Recognition of a ribosomal subunit interface protein by a helical minibinder

The target was a ribosomal subunit interface protein from the Microgenomates group, or possibly one domain of it.

Target sequence: MNLQITGDRIHLTPTIKTLIDEKIDQRISKFLTHLSPDIQVAAIRIQKEKLGLFKVNFDMTLPGKEHVYAETEHILLESALVDLSHQVEKQIKKYCHRS

Its binding site spanned helices, strands and connecting loops, and mixed nonpolar side chains with charged ones. The binder was a helical miniprotein of 94 residues.

Starting sequence: MRELRRTADRLVEVLLRRDFDERSRAEHHEAGRRLTAFVRRYGLDAVERALAEAMERQGVPPATEEEAREQAYEIPLMSAEQLRRYLRRRRGLQ

The predicted pose of the binder on its target:
């Protein structure tokens, strides 16, 4: 999957990129193998909020103008990404069953 | 506040386990979700103090003021495995 990752007030280290690859990309890509790689494009944004929590979101448009959007907050970045992946997977699975 | 203390103790205990299996990962994430709710209720400072106290109770020296300032942006970015290595290393500084 082609992930466009942005950080707001966060330096995107190799560790963070590895976490995103492991928790999001590898997990979600399994459900998208029937789609052309050209259309497997998603955006992930990571923010550090004033309260000190991480806010992460995922945004992807799928064929048929279907839209997958999820966001979550957590005190720890890895856990925010795990929670995000579960929400995204749920939506992707629903899309696959309908299409 | 008692629930906050227990949750902080649980998070530190799980990270310090000799074995860190799937159940430990699940317990770690659940404790983190509870701490996230406590940040919203009591503020980050209260949660950080509870974590520092939990670390001290379990033999992990608290960070000095300088260390805390340097680590404030890095610790929340660590994976569970990185946190385990960090806590074990600090415990060995005694």
């Amino acid at each position: 999957m082609n992930l466009q990752i942005t950080g707001d007030r966060i330096h995107l280290t190799p560790t963070i990129k590895t976490l995103i690859d492991e928790k999001i990309d590898q997990r979600i890509s399994k459900f998208l193998t029937h789609l052309s790689p050209d259309i497997q494009v998603a955006a992930i944004r990571i923010q550090k909020e004033k309260l000190g929590l991480f806010k992460v979101n995922f945004d992807m448009t799928l064929p048929g103008k279907e839209h997958v959007y999820a966001e979550t907050e957590h005190i720890l970045l890895e856990s925010a990404l795990v929670d995000l992946s579960h929400q995204v997977e749920k939506q992707i699975k629903k899309y696959c069953h309908r299409s | 506040m008692r629930e906050l203390r227990r949750t902080a103790d649980r998070l530190v205990e799980v990270l310090l386990r000799r074995d860190f299996d799937e159940r430990s990962r699940a317990e770690h994430h659940e404790a983190g979700r509870r701490l996230t709710a406590f940040v919203r209720r009591y503020g980050l400072d209260a949660v950080e103090r509870a974590l520092a106290e939990a670390m001290e109770r379990q033999g992990v020296p608290p960070a000095t003021e300088e260390e805390a300032r340097e680590q404030a942006y890095e610790i929340p970015l660590m994976s569970a495995e990185q946190l385990r290595r960090y806590l074990r290393r600090r415990r060995g500084l005694q």

All structures and outcomes described here were computed, and none was verified in the laboratory.

At the start, the binder's second helix lay against target L53, E73, H74, I75, S79, V82 and D83. The end of its fourth helix and the start of its fifth met target I16, F54, L77 and E78. Each variant was made from, and compared with, the best design so far, called the reference. Edits were carried forward only when a variant replaced it.

1. S to T at position 79 left predicted binding about the same. The serine, in a binder loop, had only grazed target L19 and E78, whereas threonine, with its extra methyl group, rested against both. A backbone hydrogen bond also appeared between binder G32 and target H74. These added contacts brought no clear advantage, and the starting design remained the reference.

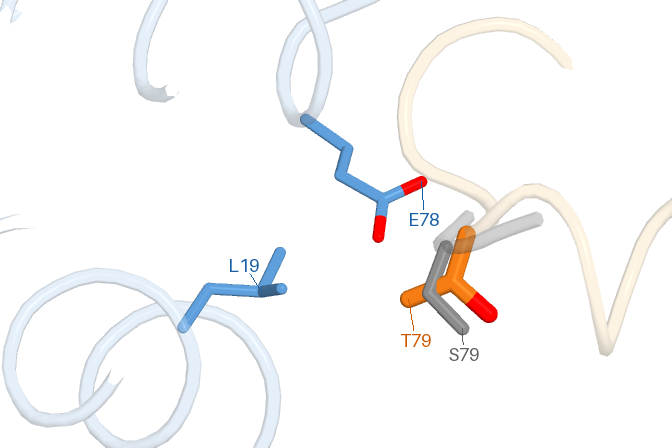
S to T at position 79, with the old side chain in gray, the new one in orange, and target L19 and E78 in blue. Only one of the repeated predictions is pictured each time, with dashes for its possible hydrogen bonds; the text goes by what most predictions agree on, which may be fewer bonds.

2. With R to P at position 33, A to Q at position 72 and S to K at position 79, the variant was predicted to bind far worse. Binder R33 had made a salt bridge to target D83 and a backbone hydrogen bond to target H74, while the other two residues had little or no contact. The variant could not be placed reliably on the target. Proline may have distorted the second helix, although its effect was not isolated.

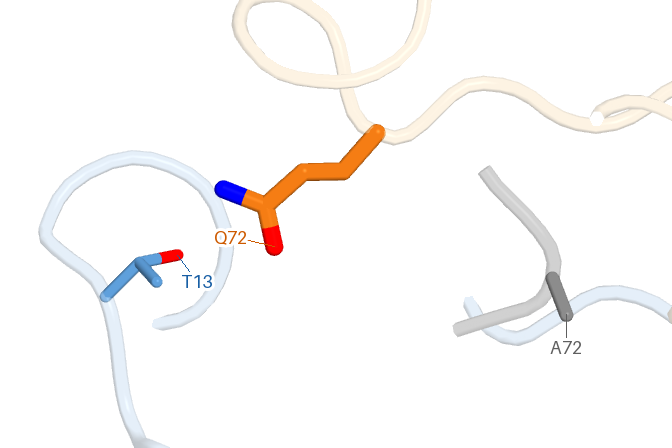
A to Q at position 72 near target T13, with the variant laid onto the earlier design's pose.

3. The predicted effect of G to Y at position 32, R to K at position 40 and L to M at position 77 was negative. The tyrosine gained packing against target I75 and L76, the lysine kept the salt bridge to target E73, and the methionine met target I16, F54 and L77 as leucine had. Binder R33 exchanged its backbone hydrogen bond to target H74 for packing, and binder T36 gained a hydrogen bond to that histidine. The contacts did not clearly explain the decline.

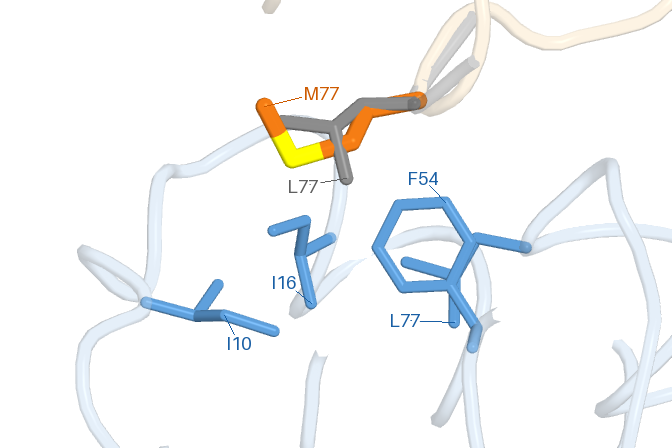
L to M at position 77, with target I10, I16, F54 and L77.

4. R to K at position 33, L to D at position 35 and L to K at position 77 had a strongly negative predicted effect. No dependable model of the complex emerged. Binder L77 had sat among target I16, F54 and L77, a nonpolar setting probably ill suited to a charged lysine. Binder L35 had no steady target contact, so any harm from aspartate may have come through the binder's own fold.

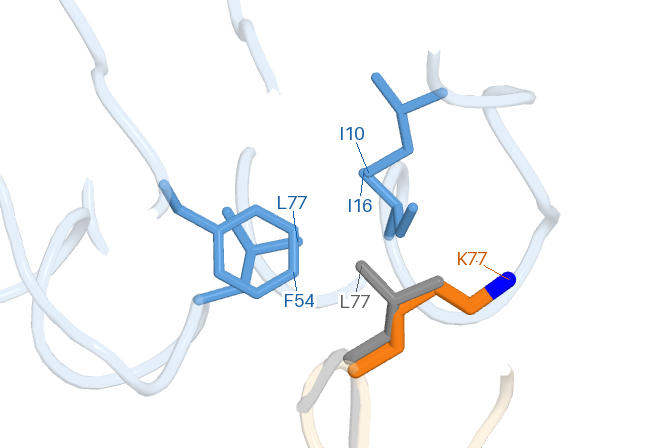
L to K at position 77, beside target I10, I16, F54 and L77.

5. A variant combining L to W at position 44, P to V at position 76 and A to N at position 80 was predicted to bind worse. Binder P76 had lain against target F54 and shared a main-chain hydrogen bond with target L77, and binder A80 had made a backbone hydrogen bond to target E78. Binder L44 had only brushed the site. The variant's placement was too uncertain to show which contacts suffered.

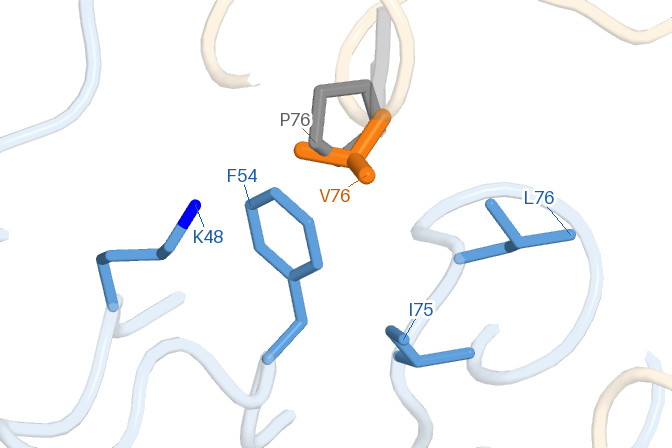
P to V at position 76, with target K48, F54, I75 and L76.

6. For R to Y at position 33, A to V at position 72 and L to F at position 83, the predicted effect was negative. Of the replaced residues, only R33 had substantial contacts, with target H74 and D83. Binder L83 had just reached target L76. With three edits and no trustworthy bound structure, the result said little about any one side chain.

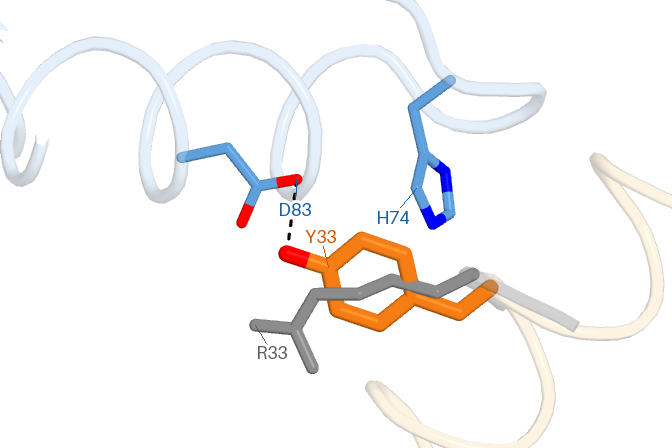
R to Y at position 33, with target H74 and D83.

7. R to H at position 33, L to P at position 77 and L to Q at position 83 gave a variant predicted to bind far worse. Its position on the target was unresolved. The edits altered both contact regions at once, removing the arginine paired with target D83 and the leucine lodged against target I16, F54 and L77. Proline may also have strained the fourth helix.

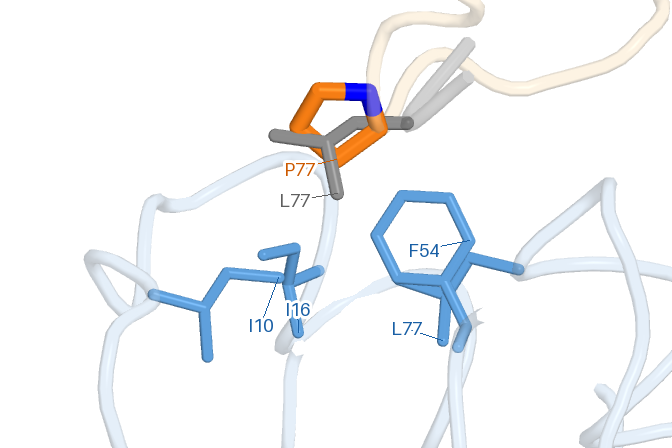
L to P at position 77, near target I10, I16, F54 and L77.

8. The predicted effect of R to M at position 33, V to M at position 47 and Q to V at position 82 was strongly negative. Methionine could not reproduce the arginine's salt bridge to target D83, but the other edits also changed residues that lightly touched target I75 and T15. Without a reliable complex, the cause remained open.

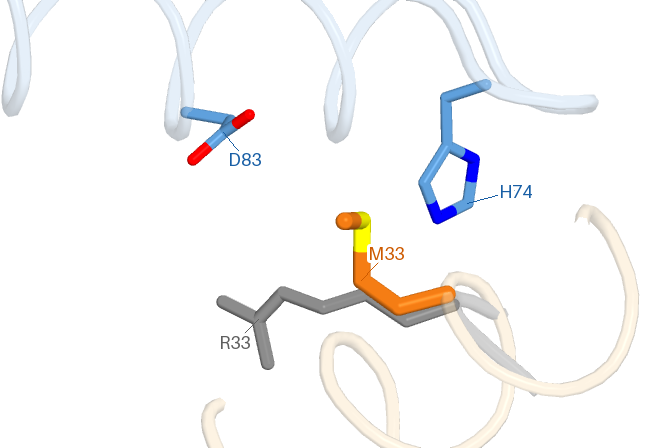
R to M at position 33, beside target H74 and D83.

9. With G to T at position 32, T to L at position 36 and S to R at position 79, the design was predicted to bind far worse. Binder T36 had packed against target L53 and H74 while hydrogen bonding to the backbone of target I75. Leucine lacked the hydroxyl for that bond, and a branched residue in place of glycine may have crowded the same stretch. Both explanations were tentative, since the variant found no convincing placement.

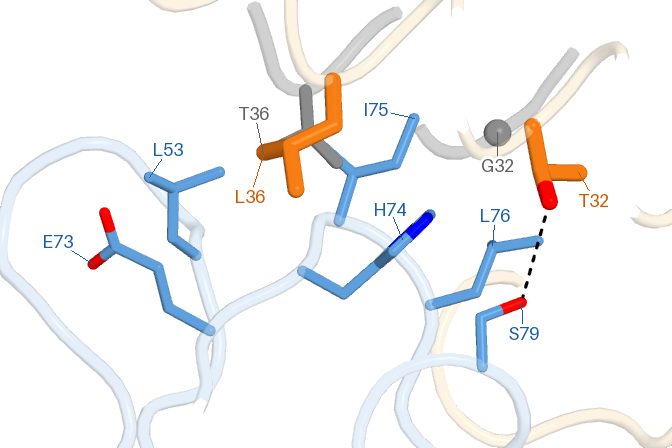
T to L at position 36 and G to T at position 32, with target L53, E73, H74, I75, L76 and S79.

10. H to Y at position 29 had an essentially neutral predicted effect. Tyrosine kept the packing against target S79 and V82 but lost histidine's hydrogen bond to that serine, while binder G32 gained a backbone hydrogen bond to target H74. Either ring apparently suited this surface, and the reference was unchanged.

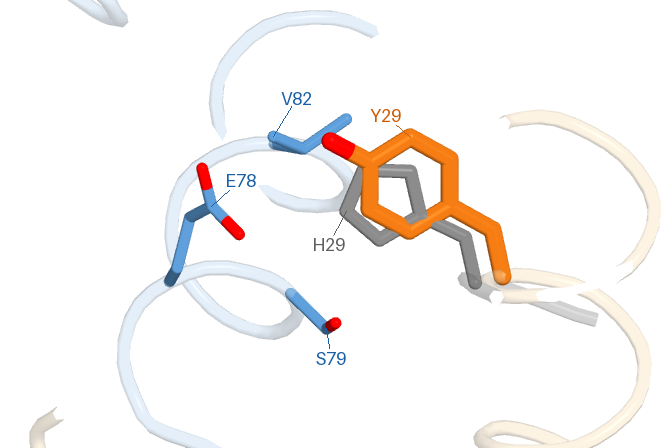
H to Y at position 29, with target E78, S79 and V82.

11. Together, H to T at position 29, V to W at position 39 and A to G at position 72 had a strongly negative predicted effect. The bound arrangement became uncertain. Threonine may have covered target S79 and V82 less well than a ring, tryptophan may have been too large where valine met target L53, and glycine may have loosened the fourth helix.

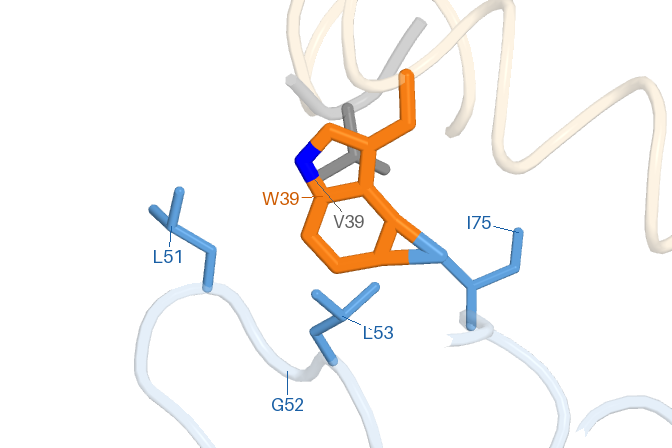
V to W at position 39, with target L51, G52, L53 and I75.

12. The variant carrying L to A at position 15, S to T at position 79 and Q to R at position 82 was predicted to bind far worse. It yielded no credible complex. The threonine alone had been neutral, which pointed to the other edits or to the combination. Binder L15 had no steady target contact and may have supported the fold, while binder Q82 had lain at the margin, by target T15.

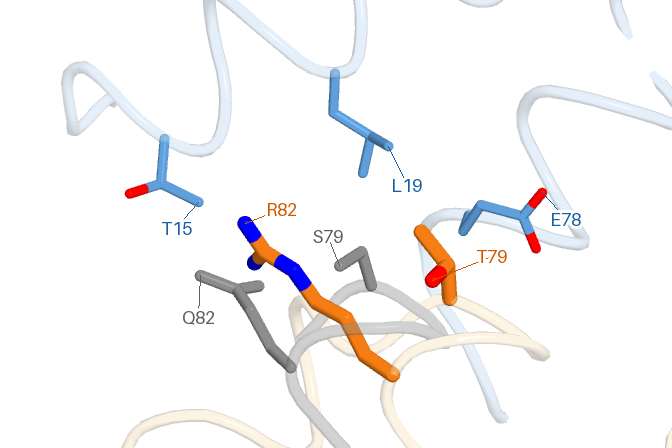
S to T at position 79 and Q to R at position 82, with target T15, L19 and E78.

13. For A to P at position 72, Y to P at position 73 and L to G at position 77, the predicted effect was strongly negative. Glycine left no side chain to meet target I16, F54 and L77, and consecutive prolines probably disrupted the fourth helix. The modelled complex was too doubtful to confirm either cause.

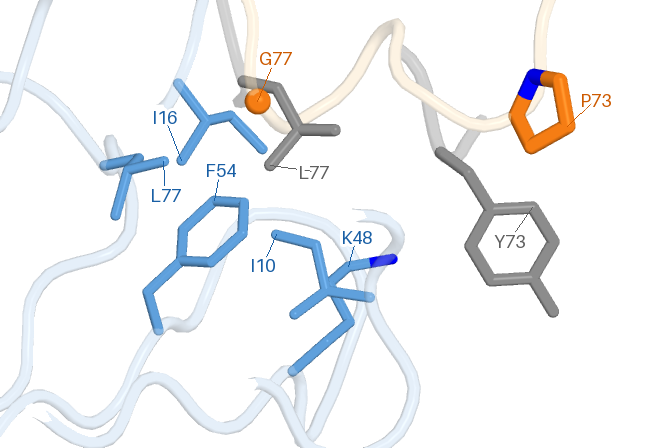
L to G at position 77 and Y to P at position 73, with target I10, I16, K48, F54 and L77.

14. H to S at position 29, R to E at position 33 and A to G at position 80 produced a variant predicted to bind worse. Its placement was unreliable. Judging from the reference, serine offered less surface to target S79 and V82, glutamate put a like charge near target D83, and glycine may have loosened the backbone that bonded to target E78.

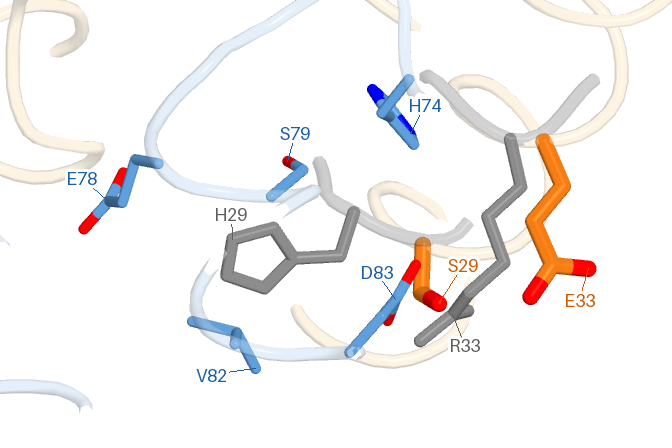
H to S at position 29 and R to E at position 33, with target H74, E78, S79, V82 and D83.

15. With H to Y at position 28, the variant was predicted to bind better. Histidine had only skimmed target L76 and S79, whereas the larger tyrosine ring settled against that leucine, plausibly covering more of its nonpolar surface. Binder V39 and L44 also gained packing against target I75. The backbone hydrogen bond between binder G32 and target H74 appeared again, but it had accompanied neutral edits too, making the packing the likelier explanation. This variant became the reference.

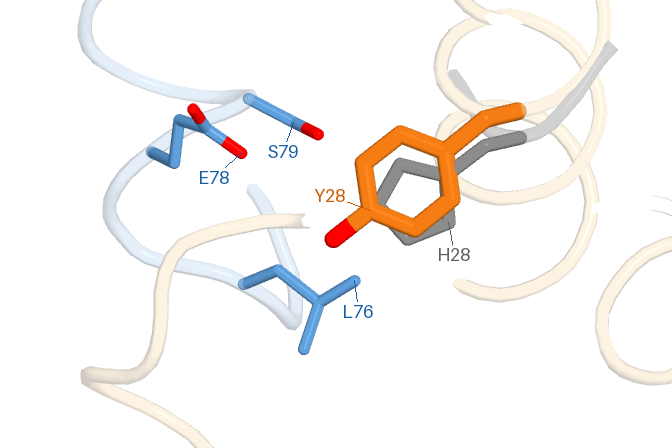
H to Y at position 28, with target L76, E78 and S79.

16. R to P at position 40, L to F at position 44 and P to T at position 76 had a negative predicted effect. Proline lost the arginine's salt bridge to target E73 and its packing against target L53. Phenylalanine met target G52 instead of I75, and binder V39 also lost touch with that isoleucine. Threonine preserved the contacts with target F54 and L77, so the harm more probably arose at binder positions 40 and 44. None of these edits was kept.

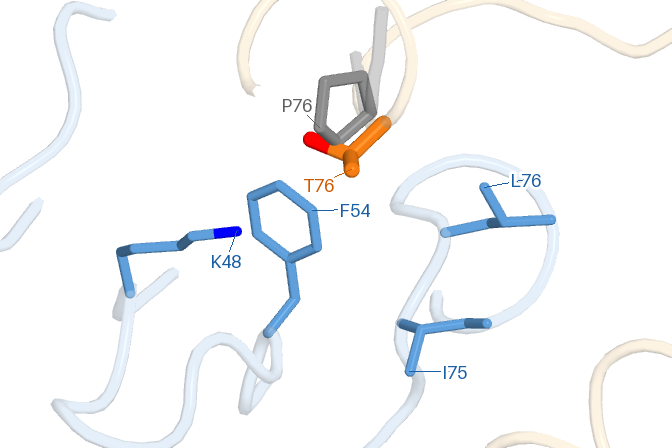
P to T at position 76, with target K48, F54, I75 and L76.

17. The predicted effect of R to W at position 33, T to D at position 64 and E to F at position 74 was positive. Tryptophan gave up the salt bridge to target D83, kept the backbone hydrogen bond to target H74, and lay against both residues. The charge pair was therefore dispensable in this setting, perhaps offset by the broad indole ring. The other two positions made no steady target contact before or after, though they could have helped indirectly. All three edits passed into the new reference.

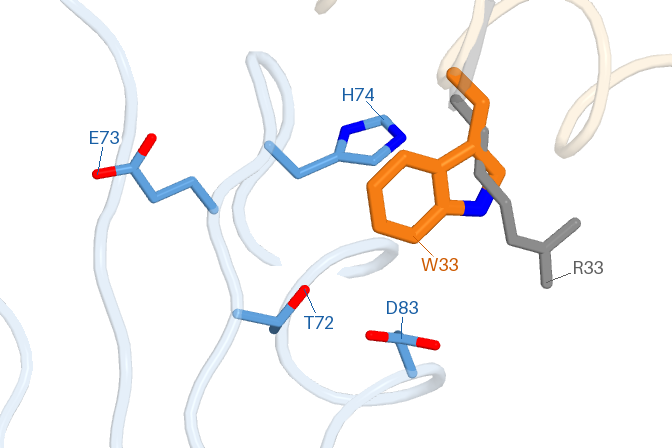
R to W at position 33, with target T72, E73, H74 and D83.

18. A variant with D to E at position 45, Q to M at position 71 and L to F at position 77 was predicted to bind better. In the reference, the leucine had touched target F54 and L77. Phenylalanine instead met target I16, K48 and F54, suggesting that its ring fitted this largely nonpolar patch more fully. Binder positions 45 and 71 remained without steady target contacts, but their contribution could not be separated. The variant became the reference.

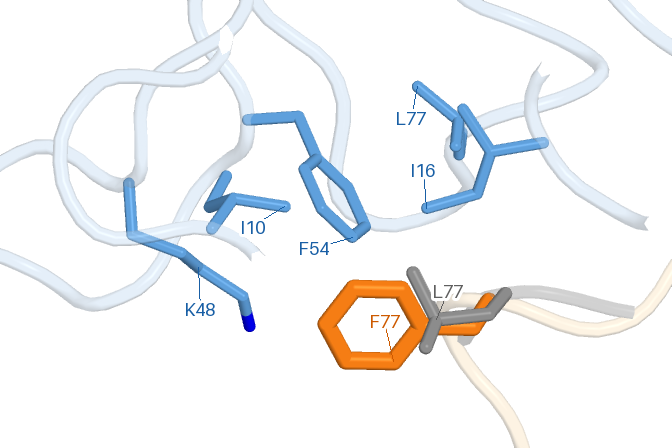
L to F at position 77, with target I10, I16, K48, F54 and L77.

Variant 18 was the best design overall and was predicted to bind far better than the start, with a confidently modelled interface. It carried the new residues Y28, W33, E45, D64, M71, F74 and F77.

Final sequence: MRELRRTADRLVEVLLRRDFDERSRAEYHEAGWRLTAFVRRYGLEAVERALAEAMERQGVPPADEEEAREMAYFIPFMSAEQLRRYLRRRRGLQ

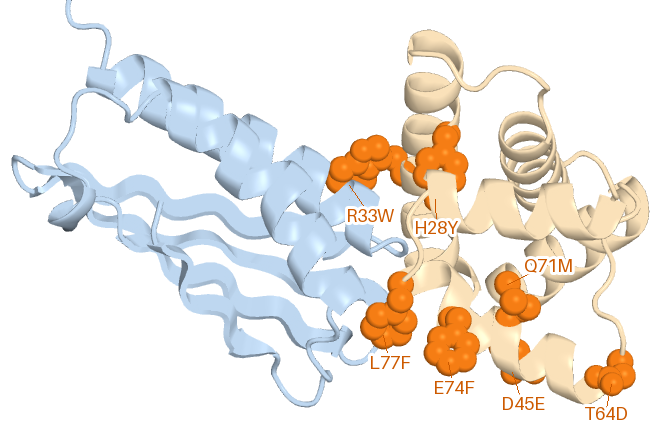
The whole final complex, with the target in pale blue, the binder in pale orange and the side chains that differ from the start as orange spheres.

Against this target, the predictions favored aromatic and aliphatic packing around a few polar anchors. The preferred binder had tyrosine at position 28 against target L76, tryptophan at 33 against target H74 and D83, and phenylalanine at 77 against target I16, K48 and F54. Of these, only the tyrosine was tested alone. At binder position 29, histidine and tyrosine served about equally against target S79.

The rest of the favored interface used residues present from the start. Aliphatic side chains at binder positions 39, 44 and 47 gathered around target I75, while the small hydroxyl-bearing T36 bonded to its backbone. A long basic side chain at binder position 40 paired with target E73. Binder P76 rested on target F54, and binder P76 and A80 made backbone hydrogen bonds to target L77 and E78, respectively.

The predictions disfavored variants with new prolines in the contact helices, with lysine, proline or glycine at binder position 77, with an acid facing target D83, or with bulkier residues at binder positions 32, 36, 39 and 44. Each of these cautions came from combined edits, so the evidence against any single substitution was indirect.